Student: How does a nanobody grip a helical surface where greasy side chains lie among charged and polar ones? Burying the first kind is favorable, but the others need partners if they lose their water.

The target is a bacterial DUF86 domain-containing protein: MNSGDLQRIMHILTYCRDIESFIKRFGMDYQAFIMDRAYFNAVSMCILQIGELANGLSVEFREETKEQMQWDLIRGMRNWLAHAYTEMDENVIWETATNSIPVLLHFCKKVIAQVTNDKGL

The starting nanobody is: QVQLVEYGGGSVQAGGYLRLSCVASGSTDRILIMGWYRQAPGKERELVASITRRGGTDYADSVKGRFTISRDNAKNTVYLQMNSLKPEDTAVYYCAANRSFVGPTDYWGQGTQVTVSS

Backbone model:
Amino acid sequence: MNSGDLQRIMHILTYCRDIESFIKRFGMDYQAFIMDRAYFNAVSMCILQIGELANGLSVEFREETKEQMQWDLIRGMRNWLAHAYTEMDENVIWETATNSIPVLLHFCKKVIAQVTNDKGL
Amino acid sequence: QVQLVEYGGGSVQAGGYLRLSCVASGSTDRILIMGWYRQAPGKERELVASITRRGGTDYADSVKGRFTISRDNAKNTVYLQMNSLKPEDTAVYYCAANRSFVGPTDYWGQGTQVTVSS
């Protein structure tokens, strides 16, 4: 894993934590999510940024970790959001934020911890 | 449980077109995204196109502008229209369904062969 991949993983983790924070702030409730444009947009922007960052990960890193993360699908998140922002699939965004992002968050923590252990930090 | 069946594979000349379909059956209500993957001889399986429940799409760079993914929710069917086919598009094409954007694909079809002759 090169230093650029580590930087992107650290930024992905930050966005995952932001999504977690927004869920705590606005509530773990789908109706609240679809009715509040600030809530929906805050989460969606984080997911867009995660997709952009995933697109920047090296081919080597994506291949080494493909059994754990579907990077090509995660990359596609930016295109779904960009394609039809007024016709966004609220259910897809909500399920991603509540079910997929926690898994991605733990994965990012594990990657960072492994690098820290390898360096003796 | 979800079953996926692909249709529409075959042999065509370069520059030709094919349309694949994938019919989903079973407990499909929790599927968030469907897609087409392909695997050429000696290569790893790669994502070709994906589509969300409401029609958000994404494409591999190698097929963008030539392939179109679409869906008919009433029929639980996803389509891949493949235009301007090239010999490098030759592969087994697999339909896939995911309940999540992380981790391994949840459901695979059996695959359908697409062969493009020069």
């Amino acid at each position: 894993m090169n230093s650029g991949d580590l930087q992107r993983i650290m930024h992905i983790l930050t966005y995952c934590r932001d999504i977690e924070s927004f869920i705590k702030r606005f509530g773990m409730d789908y109706q609240a999510f679809i009715m509040d444009r600030a809530y929906f947009n805050a989460v969606s922007m984080c997911i867009l940024q995660i997709g952009e960052l995933a697109n920047g990960l090296s081919v080597e890193f994506r291949e080494e970790t493909k059994e754990q993360m579907q990077w090509d699908l995660i990359r596609g998140m930016r295109n779904w959001l960009a394609h039809a922002y007024t016709e966004m699939d609220e259910n897809v965004i909500w399920e991603t934020a509540t079910n997929s992002i926690p898994v991605l968050l733990h994965f990012c923590k594990k990657v960072i911890a492994q690098v820290t252990n390898d360096k003796g930090l | 449980q979800v079953q996926l069946v692909e249709y529409g594979g075959g042999s065509v000349q370069a520059g030709g077109y094919l349309r694949l379909s994938c019919v989903a059956s079973g407990s499909t209500d929790r599927i968030l995204i469907m897609g087409w993957y392909r695997q050429a001889p000696g290569k790893e399986r790669e994502l070709v196109a994906s589509i969300t429940r409401r029609g958000g799409t994404d494409y591999a760079d190698s097929v963008k502008g030539r392939f179109t993914i679409s869906r008919d929710n009433a029929k639980n069917t996803v389509y891949l229209q493949m235009n301007s086919l090239k010999p490098e598009d030759t592969a087994v094409y697999y339909c896939a369904a995911n309940r999540s954007f992380v981790g391994p694909t949840d459901y695979w079809g059996q695959g359908t062969q697409v062969t493009v002759s020069s």

Tutor: The structures and binding effects here are all computed, with no experimental measurement behind them. Numbering runs sequentially along each chain and follows no antibody scheme. Each variant is built on and compared with the reference, the best design so far.

Student: What does p.Asp106Tyr do in the binder's CDR3 loop, where the aspartate has no steady target contact?

Tutor: It is predicted to diminish binding. The tyrosine finds no steady partner either, although binder Leu32 gains contact with target Val92. The contacts don't explain the loss.

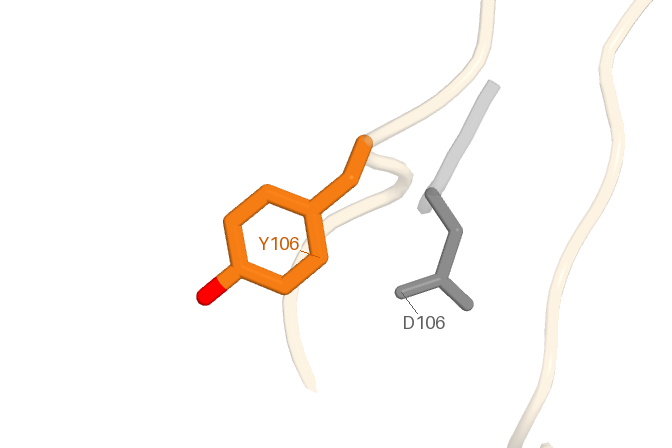
The binder mutation p.Asp106Tyr, with the old side chain gray and the new one orange; target residues, blue in close-ups, are too distant to appear. Throughout, dashed lines are the polar contacts of just the one model drawn; only those that persist from model to model count as bonds in the text.

Student: What about p.Leu32Arg in CDR1 with p.Gly56His in CDR2? The leucine rests against target Glu95, and the glycine grazes target Trp80.

Tutor: Together they are predicted to diminish binding greatly, and no reliable bound arrangement emerges. Either larger side chain might be hard to accommodate, but their effects can't be separated.

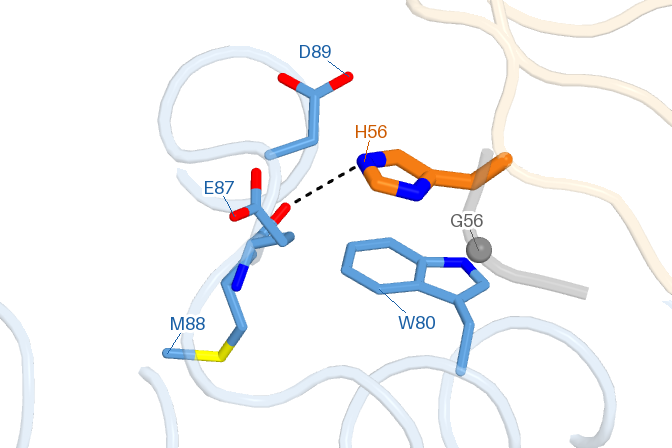
The mutation p.Gly56His, with target Trp80, Glu87, Met88 and Asp89.

Student: Suppose p.Leu32Asn is paired with p.Val102Phe. That CDR3 valine touches target Met69, Ser100 and Val103.

Tutor: This pair is predicted to boost binding and becomes the reference. Binder Asn32 lies against target Asn91 and Val92, while binder Phe102 reaches a pocket that includes target Ile50, Met69, Ile74, Met77, Ile101 and Leu104. Binder Arg30 also gains a salt bridge to target Glu95. Filling the greasy pocket plausibly helps, though neither mutation is tested alone.

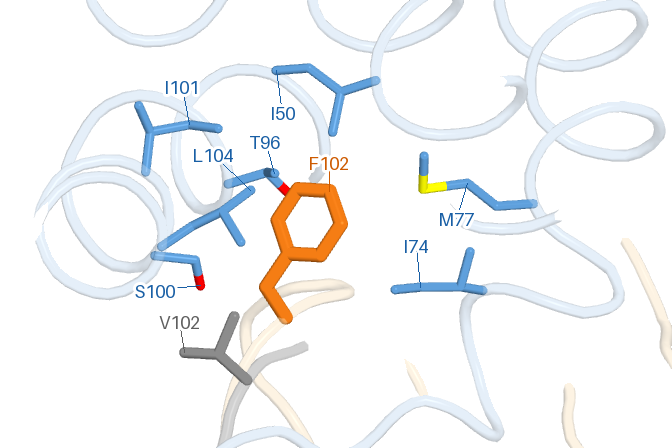
The mutation p.Val102Phe, with target Ile50, Ile74, Met77, Ile101 and Leu104.

Student: Next door, binder Gly103 only brushes target Met69 and Gln70. How does p.Gly103His fare?

Tutor: Predicted binding diminishes. The histidine meets target Val103 and hydrogen-bonds to the backbone of target Asn99, but binder Phe102 loses target Thr96 and Ile101. A side chain here may unseat the neighboring ring.

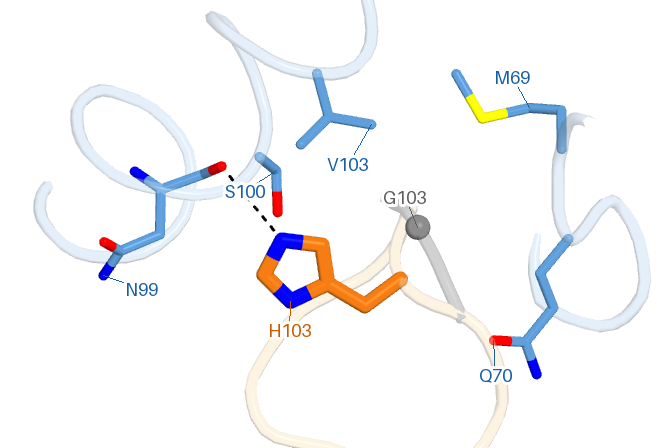
The mutation p.Gly103His, with target Met69, Gln70, Asn99 and Val103.

Student: And p.Phe102Tyr, which adds a hydroxyl to the ring in that pocket?

Tutor: That is predicted to diminish binding sharply, leaving no trustworthy model of the complex. A likely reason is that the hydroxyl must give up water without finding a good partner among nonpolar side chains.

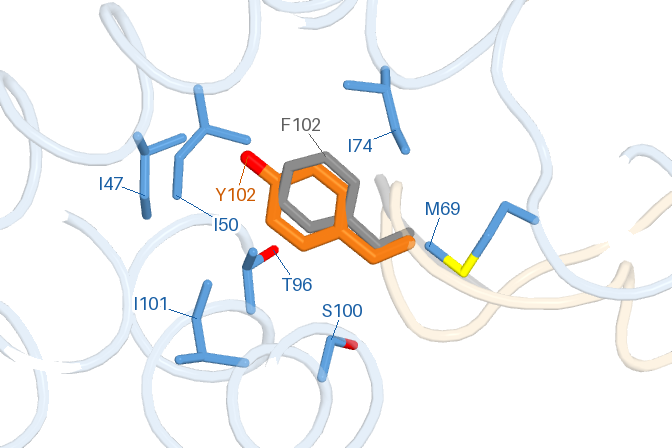
The mutation p.Phe102Tyr, with target Ile47, Ile50, Met69, Ile74 and Ile101.

Student: What happens with p.Ile33Tyr and p.Arg53Lys? The CDR1 isoleucine leans on target Val92, and the CDR2 arginine hardly reaches target Asn91.

Tutor: Binding is predicted to diminish greatly. The tyrosine contacts target Leu73 instead, the lysine stays peripheral, and binder Phe102 loses target Ile101. The bulky tyrosine may disturb the fit, but the lysine could contribute too.

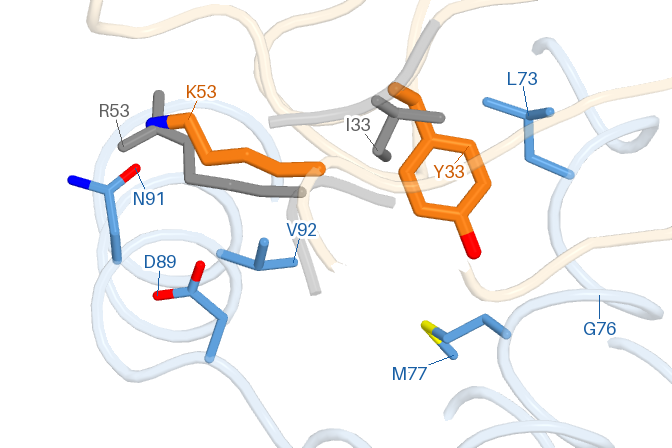
The mutations p.Ile33Tyr and p.Arg53Lys, with target Leu73, Asp89, Asn91 and Val92.

Student: Consider p.Tyr59Gly with p.Ser100Asp. The CDR2 tyrosine skims target Arg75. The CDR3 serine touches target Glu95 and Thr96 and hydrogen-bonds to the target's own Ser100.

Tutor: This variant is predicted to diminish binding substantially. The aspartate keeps the hydrogen bond but loses the packing, and the glycine has no lasting contact. Negative charge near target Glu95 may be costly, as may removing a ring that could support the binder's fold.

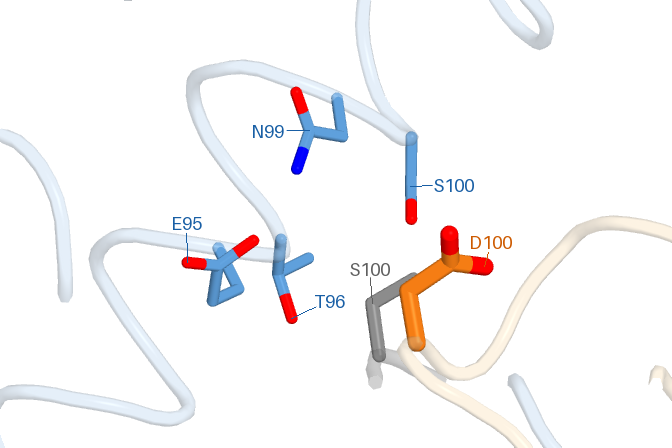
The binder mutation p.Ser100Asp, with target Glu95, Thr96, Asn99 and Ser100.

Student: What if p.Tyr59Gln comes with p.Pro104Asn, where the CDR3 proline just reaches target Gln70?

Tutor: Here too, predicted binding diminishes greatly. The glutamine makes no steady contact, and the asparagine grazes the same target residue as the proline. Such small contact changes explain little, so the cost may lie in loop shape.

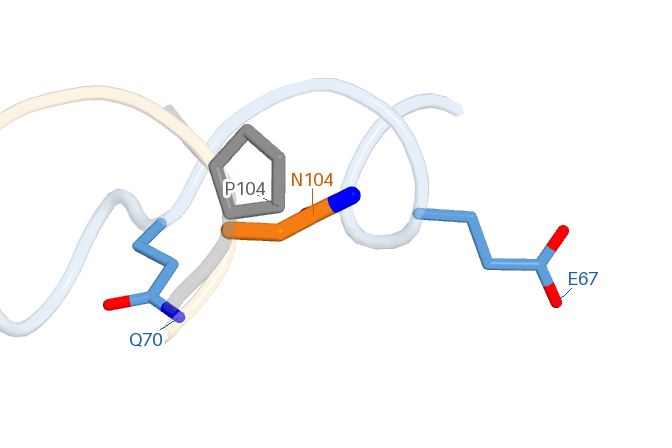
The mutation p.Pro104Asn, with target Glu67 and Gln70.

Student: In CDR2, Arg54 forms a salt bridge with target Glu90, lies against target Asp89 and hydrogen-bonds to the backbone of target Glu87. What does p.Arg54Glu do?

Tutor: Reversing the charge is predicted to diminish binding severely. Those contacts vanish, and the glutamate sits close to target Asp89. This acidic patch probably repels it.

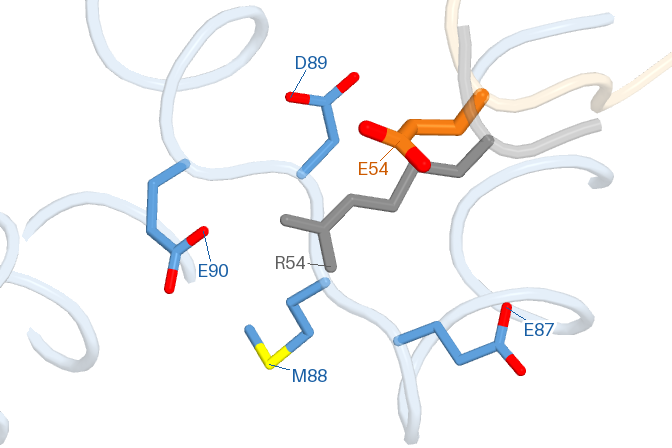
The mutation p.Arg54Glu, with target Glu87, Asp89 and Glu90.

Student: How about p.Arg54Phe at that patch, together with p.Phe102Met in the pocket?

Tutor: The combination is predicted to diminish binding greatly, and the binder can't be placed with confidence. Phenylalanine cannot form a salt bridge, and flexible methionine may fill the pocket less well than a ring. Either could be responsible.

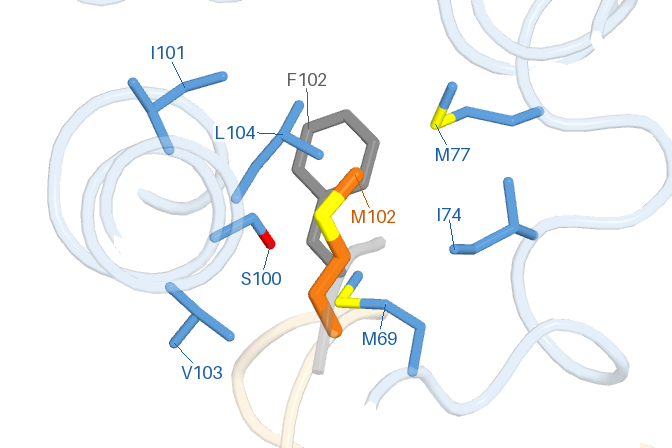
The mutation p.Phe102Met, with target Met69, Ile74, Met77, Ile101 and Leu104.

Student: Back at the binder serine beside target Glu95 and Thr96, what follows from p.Ser100Val?

Tutor: Modelled binding diminishes steeply. Valine touches target Asn99 and Ser100 but lacks the hydrogen bond, and binder Phe102 loses target Thr96 and Ile101. Taken with the aspartate variant, this suggests a need for a small, neutral, polar side chain.

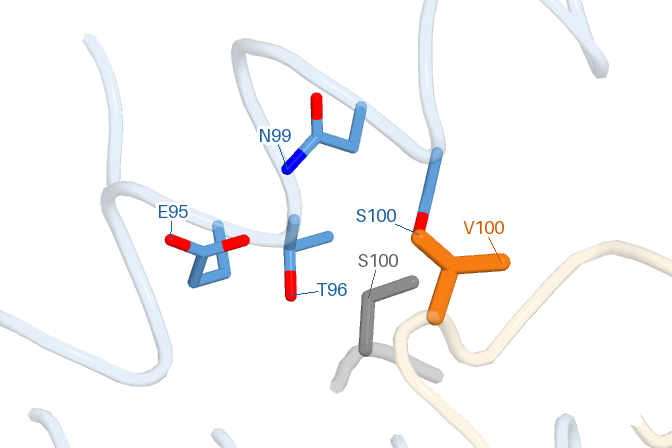
The binder mutation p.Ser100Val, with target Glu95, Thr96, Asn99 and Ser100.

Student: And p.Ser50Phe with p.Arg99Asn? The CDR2 serine lightly touches target Leu73, and the CDR3 arginine brushes target Val92 and Glu95.

Tutor: Predicted binding is essentially unchanged, so the reference stays. The phenylalanine settles against target Leu73 and Gly76, but losses elsewhere include the salt bridge from binder Asp58 to target Arg75. Gains and losses may cancel.

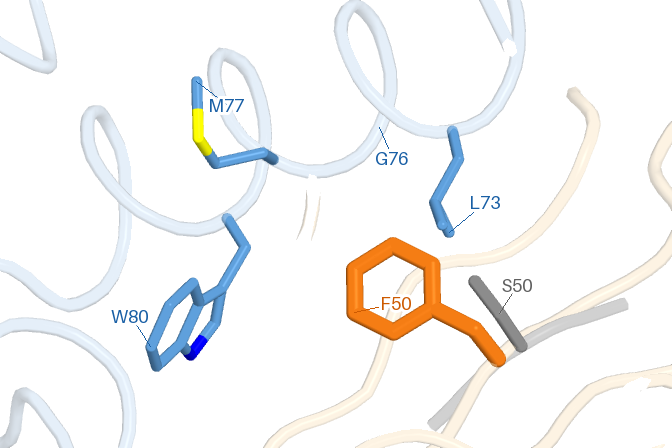
The mutation p.Ser50Phe, with target Leu73, Gly76, Met77 and Trp80.

Student: What about p.Arg30Leu, at the CDR1 arginine that pairs with target Glu95?

Tutor: It is predicted to diminish binding. Leucine holds no steady contact, so the missing salt bridge is the simplest explanation.

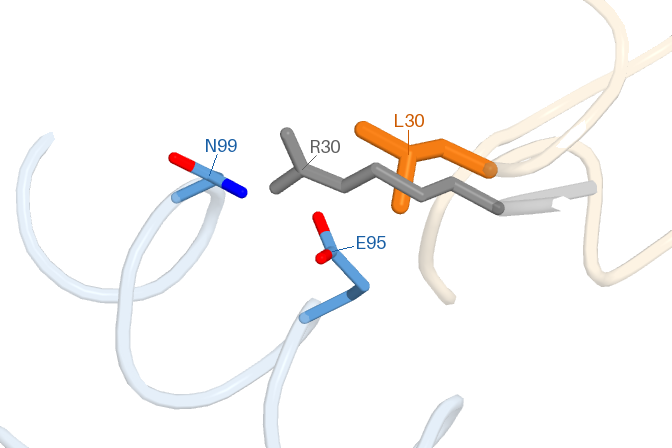
The mutation p.Arg30Leu, with target Glu95 and Asn99.

Student: Take p.Asn32Leu with p.Phe101Lys. The asparagine touches target Asn91 and Val92, while the CDR3 phenylalanine nestles among target Leu73, Met77, Trp80 and Val92.

Tutor: These are predicted to diminish binding greatly, with no dependable placement of the binder. Burying a lysine's charge among hydrophobic residues is the likelier problem, though this variant doesn't isolate it.

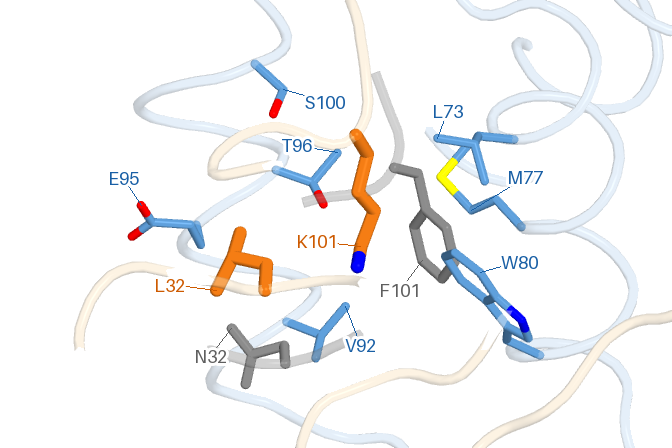
The mutations p.Phe101Lys and p.Asn32Leu, with target Leu73, Met77, Trp80, Val92 and Glu95.

Student: What does p.Asp106Tyr do on the present reference? The aspartate still has no steady partner.

Tutor: Here it is predicted to boost binding, and it is carried forward. The binder shifts, bringing its Tyr106 and framework Tyr37 against target Leu73. Binder Glu44 gains salt bridges to target Arg62 and Arg75, while binder Arg30 loses its bridge to target Glu95. Since this mutation is unfavorable in the starting design, its benefit seems to depend on the changes at binder positions 32 and 102, which may permit the shift.

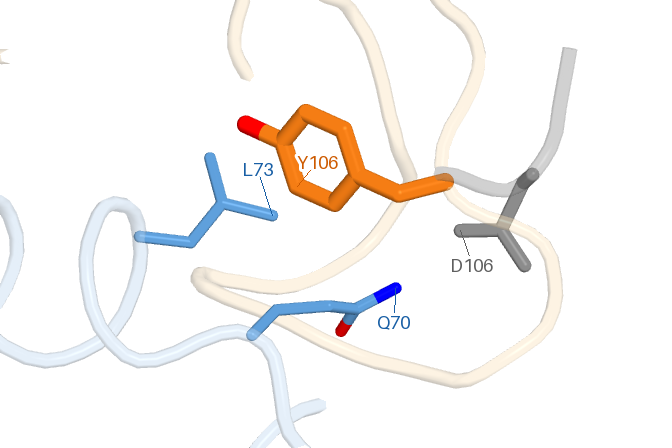
The mutation p.Asp106Tyr, with target Gln70 and Leu73.

Student: Asn98 in CDR3 has no stable target contact. What comes of p.Asn98Leu?

Tutor: That mutation is predicted to boost binding greatly, giving a new reference. The leucine joins the cluster around target Leu73. Binder Gly103 gains a backbone hydrogen bond to target Ser100, and binder Pro104 and Tyr106 meet target Asn99 and Gln70, respectively. Replacing an amide with a hydrocarbon probably covers the target leucine better and helps seat the loop.

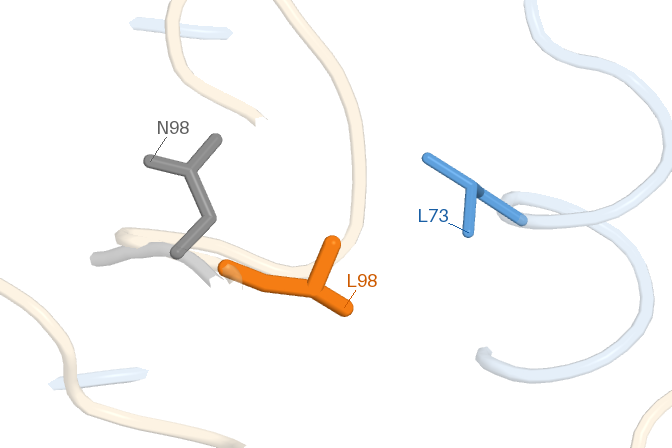
The mutation p.Asn98Leu, with target Leu73.

Student: And p.Ile51Leu in CDR2, where the isoleucine grazes target Trp80?

Tutor: Predicted binding holds about level, and the reference is kept. Leucine makes the same glancing contact, consistent with a mild swap at a position that scarcely engages the target.

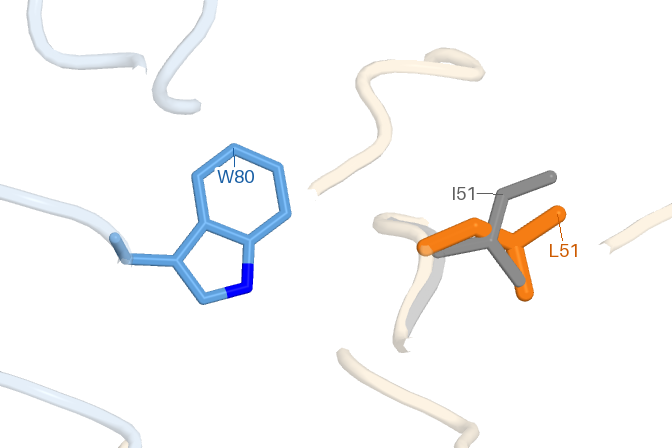
The mutation p.Ile51Leu, with target Trp80.

Student: Which design is best overall?

Tutor: The one carrying p.Leu32Asn, p.Asn98Leu, p.Val102Phe and p.Asp106Tyr. Together they are predicted to boost binding greatly over the start, and the interface is modelled with confidence.

Its sequence is: QVQLVEYGGGSVQAGGYLRLSCVASGSTDRINIMGWYRQAPGKERELVASITRRGGTDYADSVKGRFTISRDNAKNTVYLQMNSLKPEDTAVYYCAALRSFFGPTYYWGQGTQVTVSS

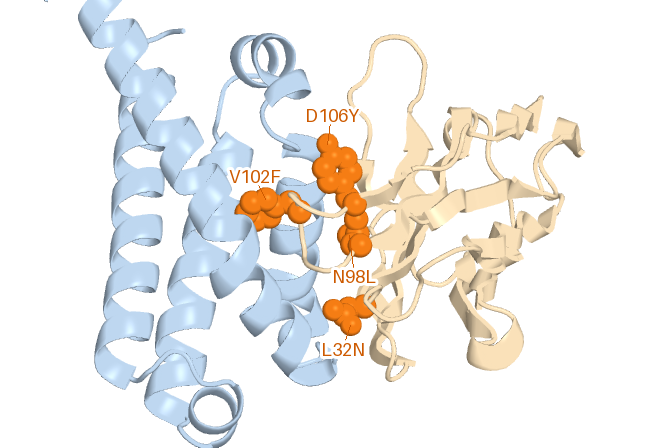
The final complex, with the target pale blue, the binder pale orange and side chains that differ from the start as orange spheres.

Student: So what does this target want from a binder?

Tutor: The predictions favor a hydrophobic center supplied by CDR3. Binder Phe101 lies against target Met77, Trp80 and Val92, and binder Phe102 fills the pocket lined by target Met69, Ile74 and Leu104. With these in place, binder Leu98 and Tyr106 join framework Tyr37 and Trp108 around target Leu73.

Around that center, they favor complementary charges: binder Arg54 at target Asp89 and Glu90, binder Glu44 at target Arg62 and Arg75, and an arginine near target Glu95, supplied in the final design by binder Arg99. Small residues suit binder positions 100 and 103, with serine offering a hydrogen bond and glycine apparently leaving room.

The predictions argue against a hydroxyl on the ring at binder position 102, an acid at 54, valine at 100 and histidine at 103. Paired mutations also suggest, less firmly, avoiding charge at 100 or 101, extra bulk at 33 and the loss of binder Tyr59.